User: The target is a GntR family transcriptional regulator from Bacillota: MEILISYQSKDPIYIQIVSQIKKLVLDGKLKHGDSIPAMRSLAKDLNVSVITVQKAYEILRDEGFLNTVVGKGTFVEMPEMHDLKINQKANLITKIDETIKFAYINGFNSDEFLDLVNLQVKLFDDMRKEK

The starting design is a minibinder of 94 residues: SDEESEEEARELFRKIIEIYRRNGLEPEGLERVLEEAESVEELIEDLARSANDIEPMVLPEVEDEDDRFRLWALLYLARDLVREYERERRRRRR

Backbone model:
Amino acid sequence: MEILISYQSKDPIYIQIVSQIKKLVLDGKLKHGDSIPAMRSLAKDLNVSVITVQKAYEILRDEGFLNTVVGKGTFVEMPEMHDLKINQKANLITKIDETIKFAYINGFNSDEFLDLVNLQVKLFDDMRKEK
Amino acid sequence: SDEESEEEARELFRKIIEIYRRNGLEPEGLERVLEEAESVEELIEDLARSANDIEPMVLPEVEDEDDRFRLWALLYLARDLVREYERERRRRRR
């Protein structure tokens, strides 16, 4: 795990740690269930106090990015407030990309594709209104 | 001696942890230092860094005036111990 501390930044060191761990999680470089270093190990690696790392980990736990299991350690968790849609959104985008490629290979242009999507959404919505 | 410095540092950590507990502060980081430090050098480094962060980040949150003064005094003693330890270490290198 690569974290770089800037002593010239206006952000407190614990904020820099929070921001960089959040970015690693959101970029997929830290995955759900990955082990996070113990706070003292990270403090030694970054040459900062345990007070600073504890503050960062508390913020990350409160925001739903970390979970601590007593006796087992601290692990990456996707935040509940960002909801399961973050993962489902990525899956949905993948499915959309596949559908776009299929449309273009078969001679549909962007306008034709979008018209079909709008039509199908409207048809689906009209069916739901029946009850 | 290193043994005396180690025991003094551990006692300072314990006293700081007690103030944390009395004032509803979470002492997890300090407890990990006591449990995990493998040398007197590590312990002194952790004490120095902790004292420097506790003063601006934690001391103002201690609402009990007597405990805030006790914590301030413990931080002063911690820095004094760090200075004495480093002075002794430099003498040994001569």

Where do they meet?

Reply: Binder helices 2 and 3 lie against a mostly helical patch of the target. It offers positive charges at R40 and K44, a loop from N47 to S49, and nonpolar side chains at M39, V50 and I51. Every structure described here, and every gain or loss, is a computed estimate and not a measurement. Each candidate is compared with the template, meaning the best design so far.

User: What does E28S do?

Reply: Predicted binding is reduced. Binder E28, in helix 2, rests against target M39 and forms a salt bridge with target R61. Serine has neither its reach nor its charge, but the candidate cannot be placed reliably on the target, so the cause is uncertain.

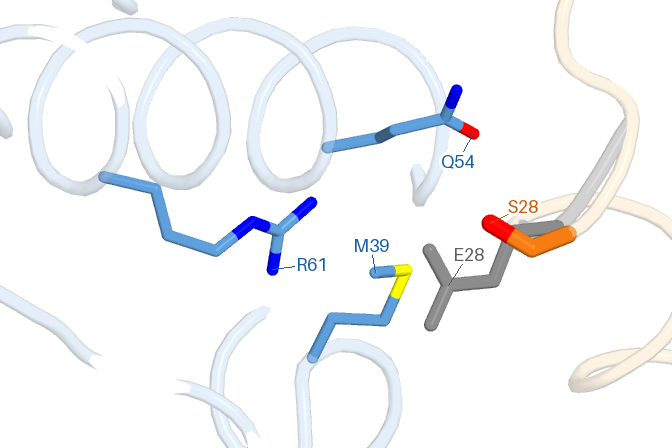
E28S laid onto the template's pose, with the old side chain gray, the new one orange, and target M39, Q54 and R61 blue. In every panel, a dashed line is a polar contact in that particular model; a bond that most other predictions lack is treated as absent in the text.

User: And a larger residue there, E28H?

Reply: It is also inferior by the score. Histidine offers bulk but no negative charge to pair with target R61. Again no dependable binding arrangement emerges, so its contacts are unknown, and E28 stays.

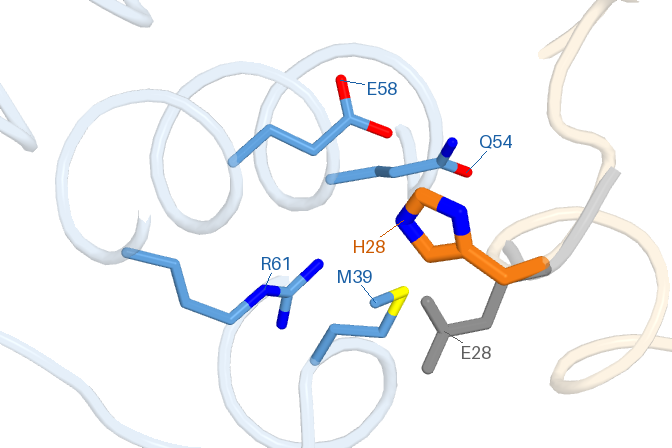
E28H laid onto the template's pose, near target M39, Q54, E58 and R61.

User: What about reversing a charge with R32E?

Reply: Predicted binding is improved, and this becomes the template. Binder R32, in helix 2, only grazes target M39 and R40. Glutamate hydrogen bonds to the backbone of both and lies against M39. An acid probably suits this spot because it can accept bonds from backbone NH groups and avoids putting a positive charge beside target R40.

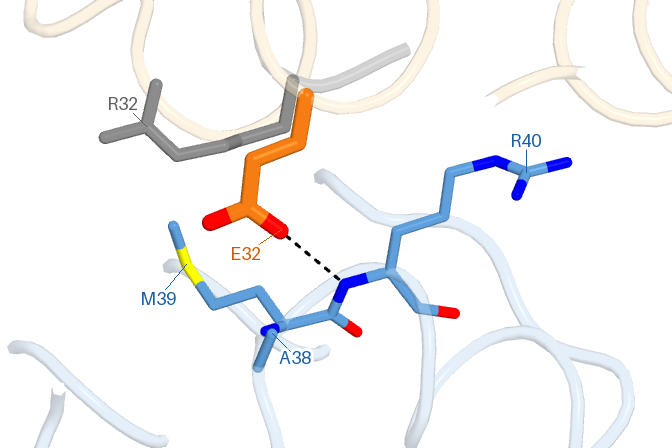
R32E with target A38, M39 and R40.

User: How does D46Q fare?

Reply: It brings a predicted gain and is carried forward. This helix 3 residue gives up a salt bridge with target R40, instead hydrogen bonding to the backbone of target V48 and V50 and touching S49 and V50. Elsewhere, binder E38 gains salt bridges with target R40 and K44, binder S50 meets target I51, and binder E42 loses its bridge to K44. The longer, neutral amide may help both directly and by letting its neighbors rearrange.

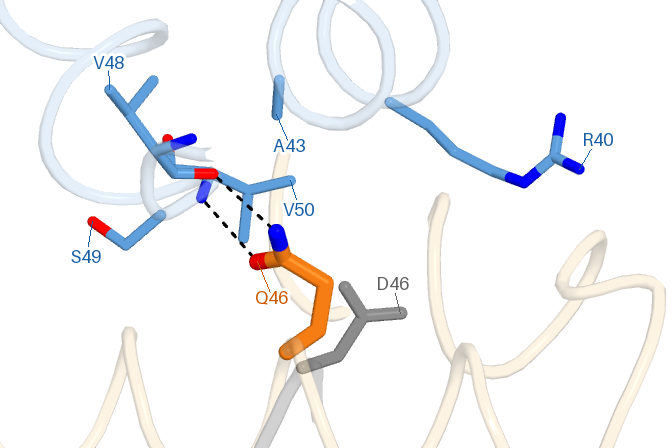
D46Q with target R40, V48, S49 and V50.

User: One helical turn along, what happens with S50D?

Reply: This substitution is predicted to strengthen binding, and it joins the template. The serine simply touches target I51, whereas aspartate keeps that contact, meets target V50 and hydrogen bonds to its backbone. Binder E42 regains its bridge to target K44, and binder R49 shifts a backbone bond from target N47 to V48. Binder Q46 releases the V50 backbone, suggesting that the carboxylate takes over as a better partner for it.

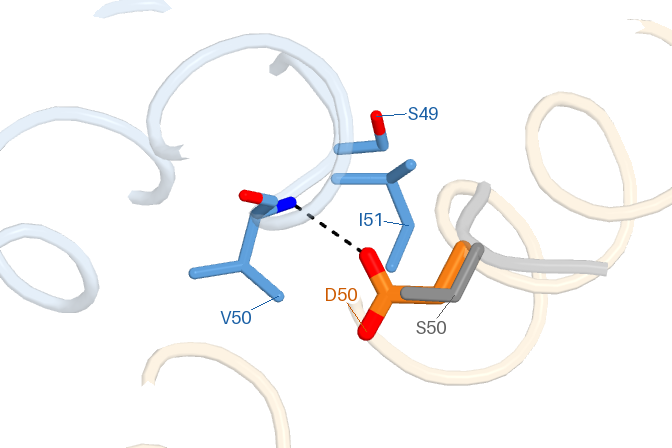
S50D with target S49, V50 and I51.

User: What about the pair E26D/E28A?

Reply: The candidate is superior by the score, so both substitutions are kept. Binder loop residue 26 retains its backbone hydrogen bond to target Q54, although the aspartate sits near the like charge of target E58. Binder E28, which in this template leans on target M39 without the R61 bridge, becomes an alanine that hardly reaches M39 or Q54. These contacts do not explain the gain, and neither substitution can be credited alone.

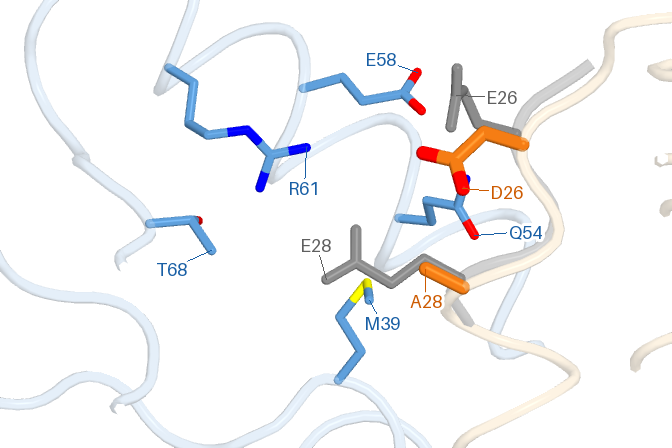
E26D/E28A with target M39, Q54, E58 and R61.

User: What does E35P do?

Reply: It causes a large predicted loss. Neither residue makes a lasting target contact, but the position lies in helix 2, where proline removes a backbone hydrogen bond donor and may distort the helix. Binder V33 loses contact with target R40, and binder D50 stops resting on target V50, though binder R49 gains a bond to target N47.

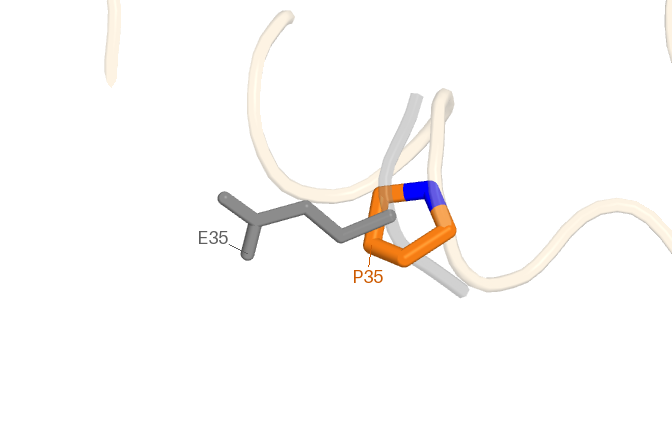
E35P, with no target residue close enough to be drawn.

User: And shortening an acid, with E32D?

Reply: Predicted binding is reduced. Aspartate still hydrogen bonds to the backbone of target M39 and R40, but it lies against R40 instead of M39. Glutamate's extra methylene probably lets it make those bonds while also covering the methionine.

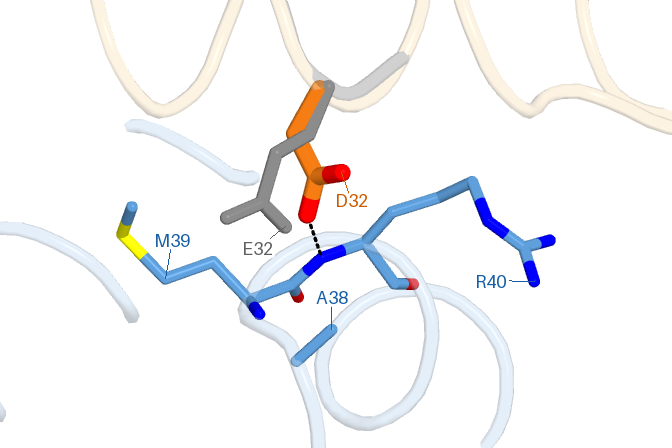
E32D with target A38, M39 and R40.

User: How does G29D compare?

Reply: It is far inferior by the score. Binder G29, in helix 2, comes close enough for a backbone hydrogen bond to target Q54. The candidate has no trustworthy placement, so it is only an inference that a charged side chain fits badly in this narrow space.

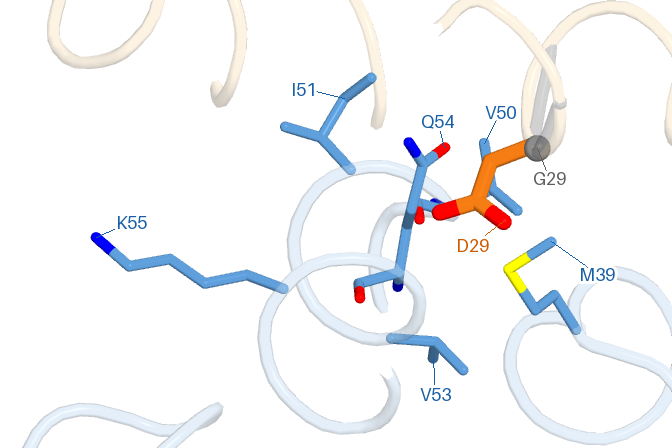
G29D laid onto the template's pose, near target M39, V50, I51 and Q54.

User: What comes of E42Y/D50I?

Reply: Predicted binding is greatly reduced. In the template's helix 3, E42 forms salt bridges with target R40 and K44, and D50 bonds to the backbone of target V50. Tyrosine lacks the charge, and isoleucine's side chain cannot hydrogen bond. The modelled complex is too uncertain to show new contacts, and either substitution or both could be responsible.

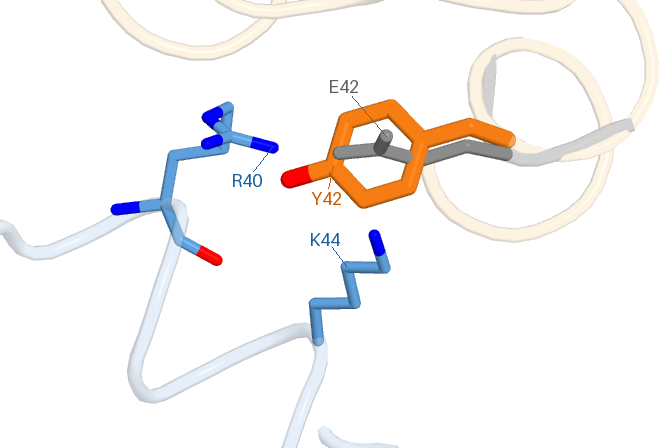
E42Y laid onto the template's pose, near target R40 and K44.

User: What about E36I?

Reply: It is predicted to weaken binding. Binder E36, in helix 2, both lies along target R40 and forms a salt bridge with it. Isoleucine preserves the touch but not the bridge, which suggests that the charge matters here.

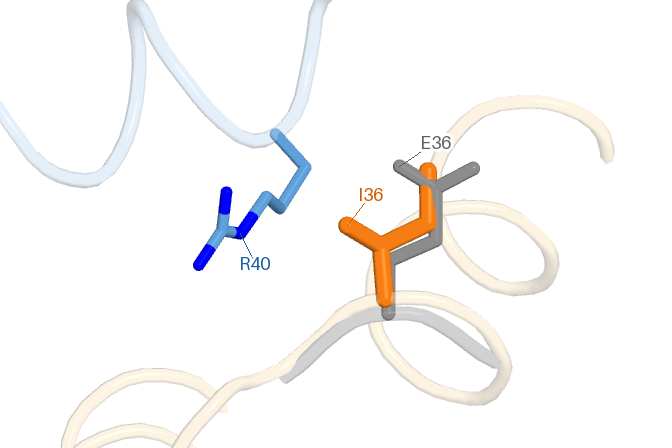
E36I with target R40.

User: And D53T?

Reply: The result is a predicted loss. Binder D53, in helix 3, hydrogen bonds to target S49 and T52. Threonine still sits against target S49 and I51 but makes neither bond, probably because one short hydroxyl cannot replace two carboxylate oxygens. Binder D50 picks up a bond to target S49 but stops resting on V50, and binder M57 parts from target I51.

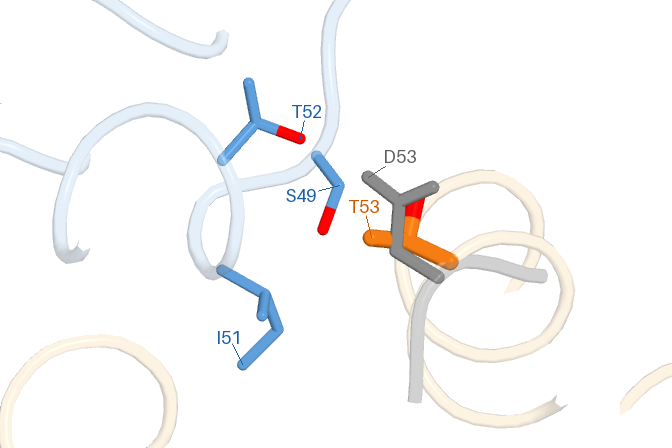
D53T with target S49, I51 and T52.

User: What does A37I do?

Reply: Predicted binding is sharply reduced. Binder A37, in the loop between helices 2 and 3, only brushes target R40. Isoleucine makes fuller contact with it, but neighboring binder E38 loses its salt bridge with target K44. The bulkier residue may push the loop out of position.

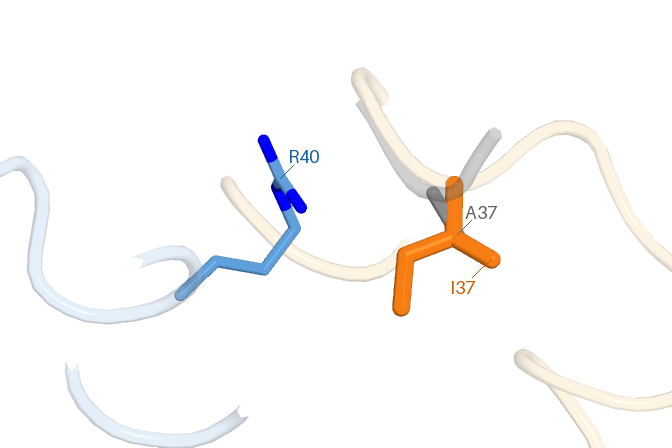
A37I with target R40.

User: Returning to position 29, how about G29A?

Reply: It is inferior by the score. Alanine keeps the backbone bond to target Q54 and adds contacts with target M39, V50 and Q54, while binder Q46 replaces binder D50 against target V50. Together with G29D, this suggests that even a methyl group crowds the site, despite the added contacts.

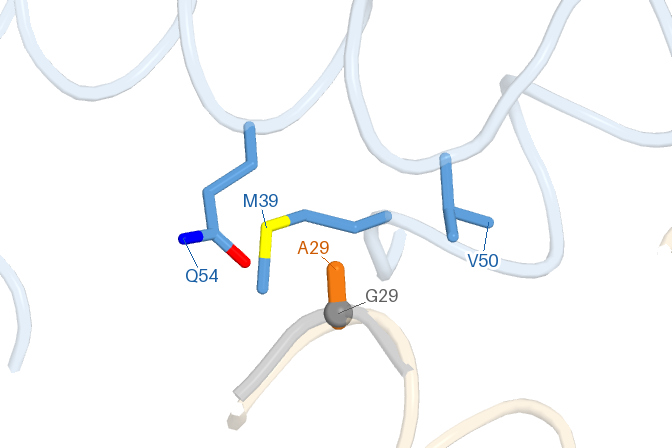
G29A with target M39, V50 and Q54.

User: What happens with Y20F/E65P?

Reply: The pair is predicted to weaken binding. In binder helix 1, phenylalanine settles against target I51, which tyrosine scarcely reaches, while binder D50 no longer rests on target V50. Position 65, in helix 4, has no lasting target contact before or after. The missing hydroxyl or the proline might disturb the binder's fold, but their effects cannot be separated.

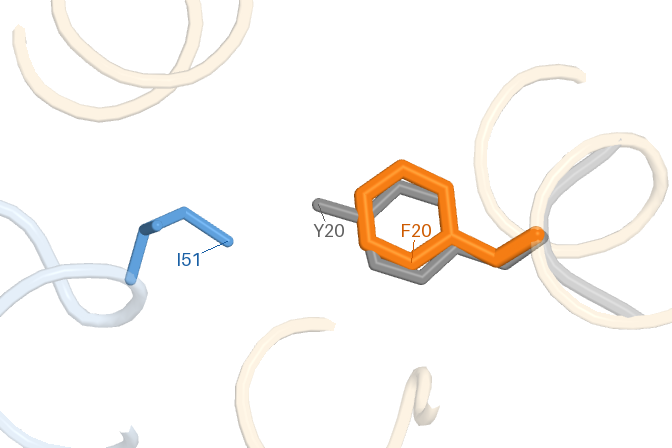
Y20F with target I51.

User: And leucine in the loop, A37L?

Reply: That gives a large predicted loss. Unlike alanine, which grazes target R40, leucine keeps no steady contact with the target. Salt bridges disappear between binder E38 and target K44, and between binder E42 and target R40. Both larger residues tried here cost the E38 bridge, so the loop seems to need a small side chain.

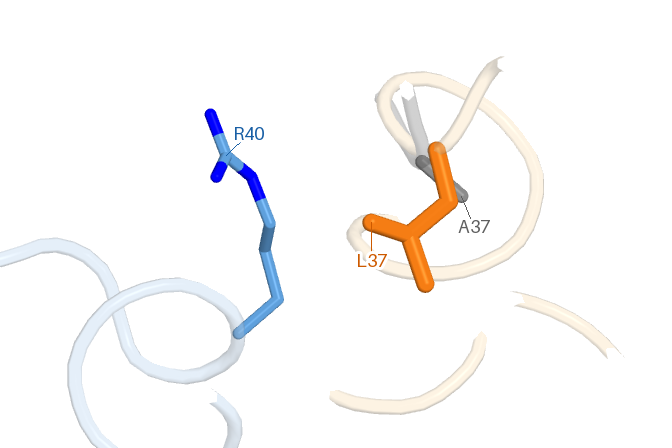
A37L with target R40.

User: What about restoring the original residue with Q46D?

Reply: It is far inferior by the score. Binder Q46 bonds to the backbone of target V48, whereas aspartate bonds to target S49 and the V50 backbone. Binder D50 loses its hold on V50 and shifts to target I13 and the S49 backbone, and binder R49 trades its bond to target V48 for one to N47. Two aspartates a turn apart plausibly repel each other and compete for the same backbone site.

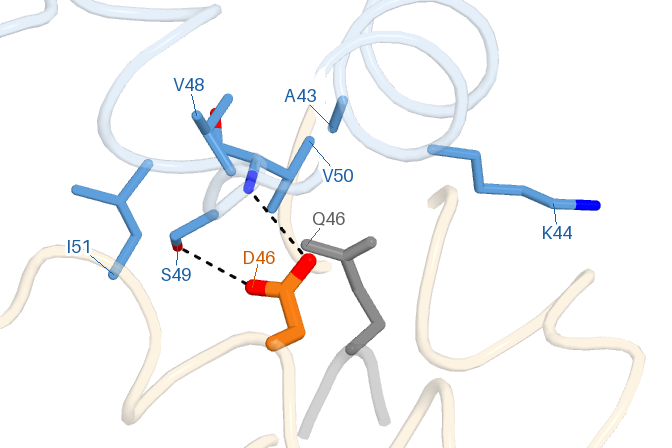
Q46D with target V48, S49, V50 and I51.

User: Which design is best overall?

Reply: The template carrying E26D/E28A/R32E/D46Q/S50D is far superior to the start by the score, and its interface is predicted with confidence.

Its sequence is: SDEESEEEARELFRKIIEIYRRNGLDPAGLEEVLEEAESVEELIEQLARDANDIEPMVLPEVEDEDDRFRLWALLYLARDLVREYERERRRRRR

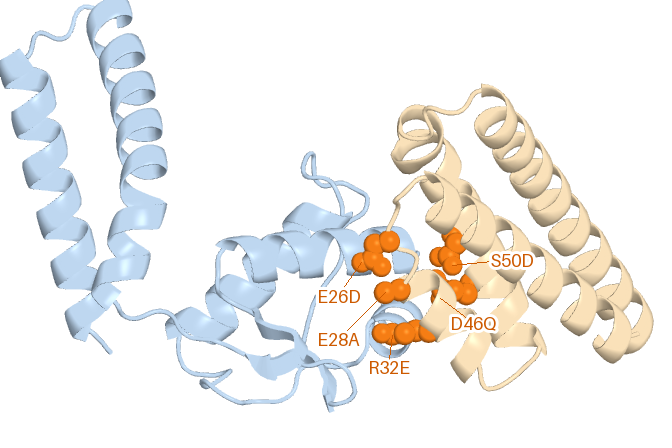
The whole final complex, with the target pale blue, the binder pale orange, and side chains that differ from the start as orange spheres.

User: So what does this target want from a binder?

Reply: The predictions favor polar side chains matched to the target's exposed backbone: glutamate at binder position 32 for target M39 and R40, neutral glutamine at 46 for target V48, and aspartate at 50 for target V50. They also favor binder D53 for the hydroxyl-bearing target S49 and T52, and the binder acids E36, E38 and E42 around target R40 and K44. Binder L30, V33, I54 and M57 cover the nonpolar target V50 and I51, and binder R49 lies along the target loop, although no substitution tests these five. Binder D26 and A28 are supported only as a pair.

The predictions favor keeping glycine at binder position 29 and alanine at 37, since extra contact from larger residues does not pay there. They disfavor proline at 35 within helix 2, a shorter acid at 32, an aspartate at 46 beside D50, and uncharged replacements for the acids at 36 and 53.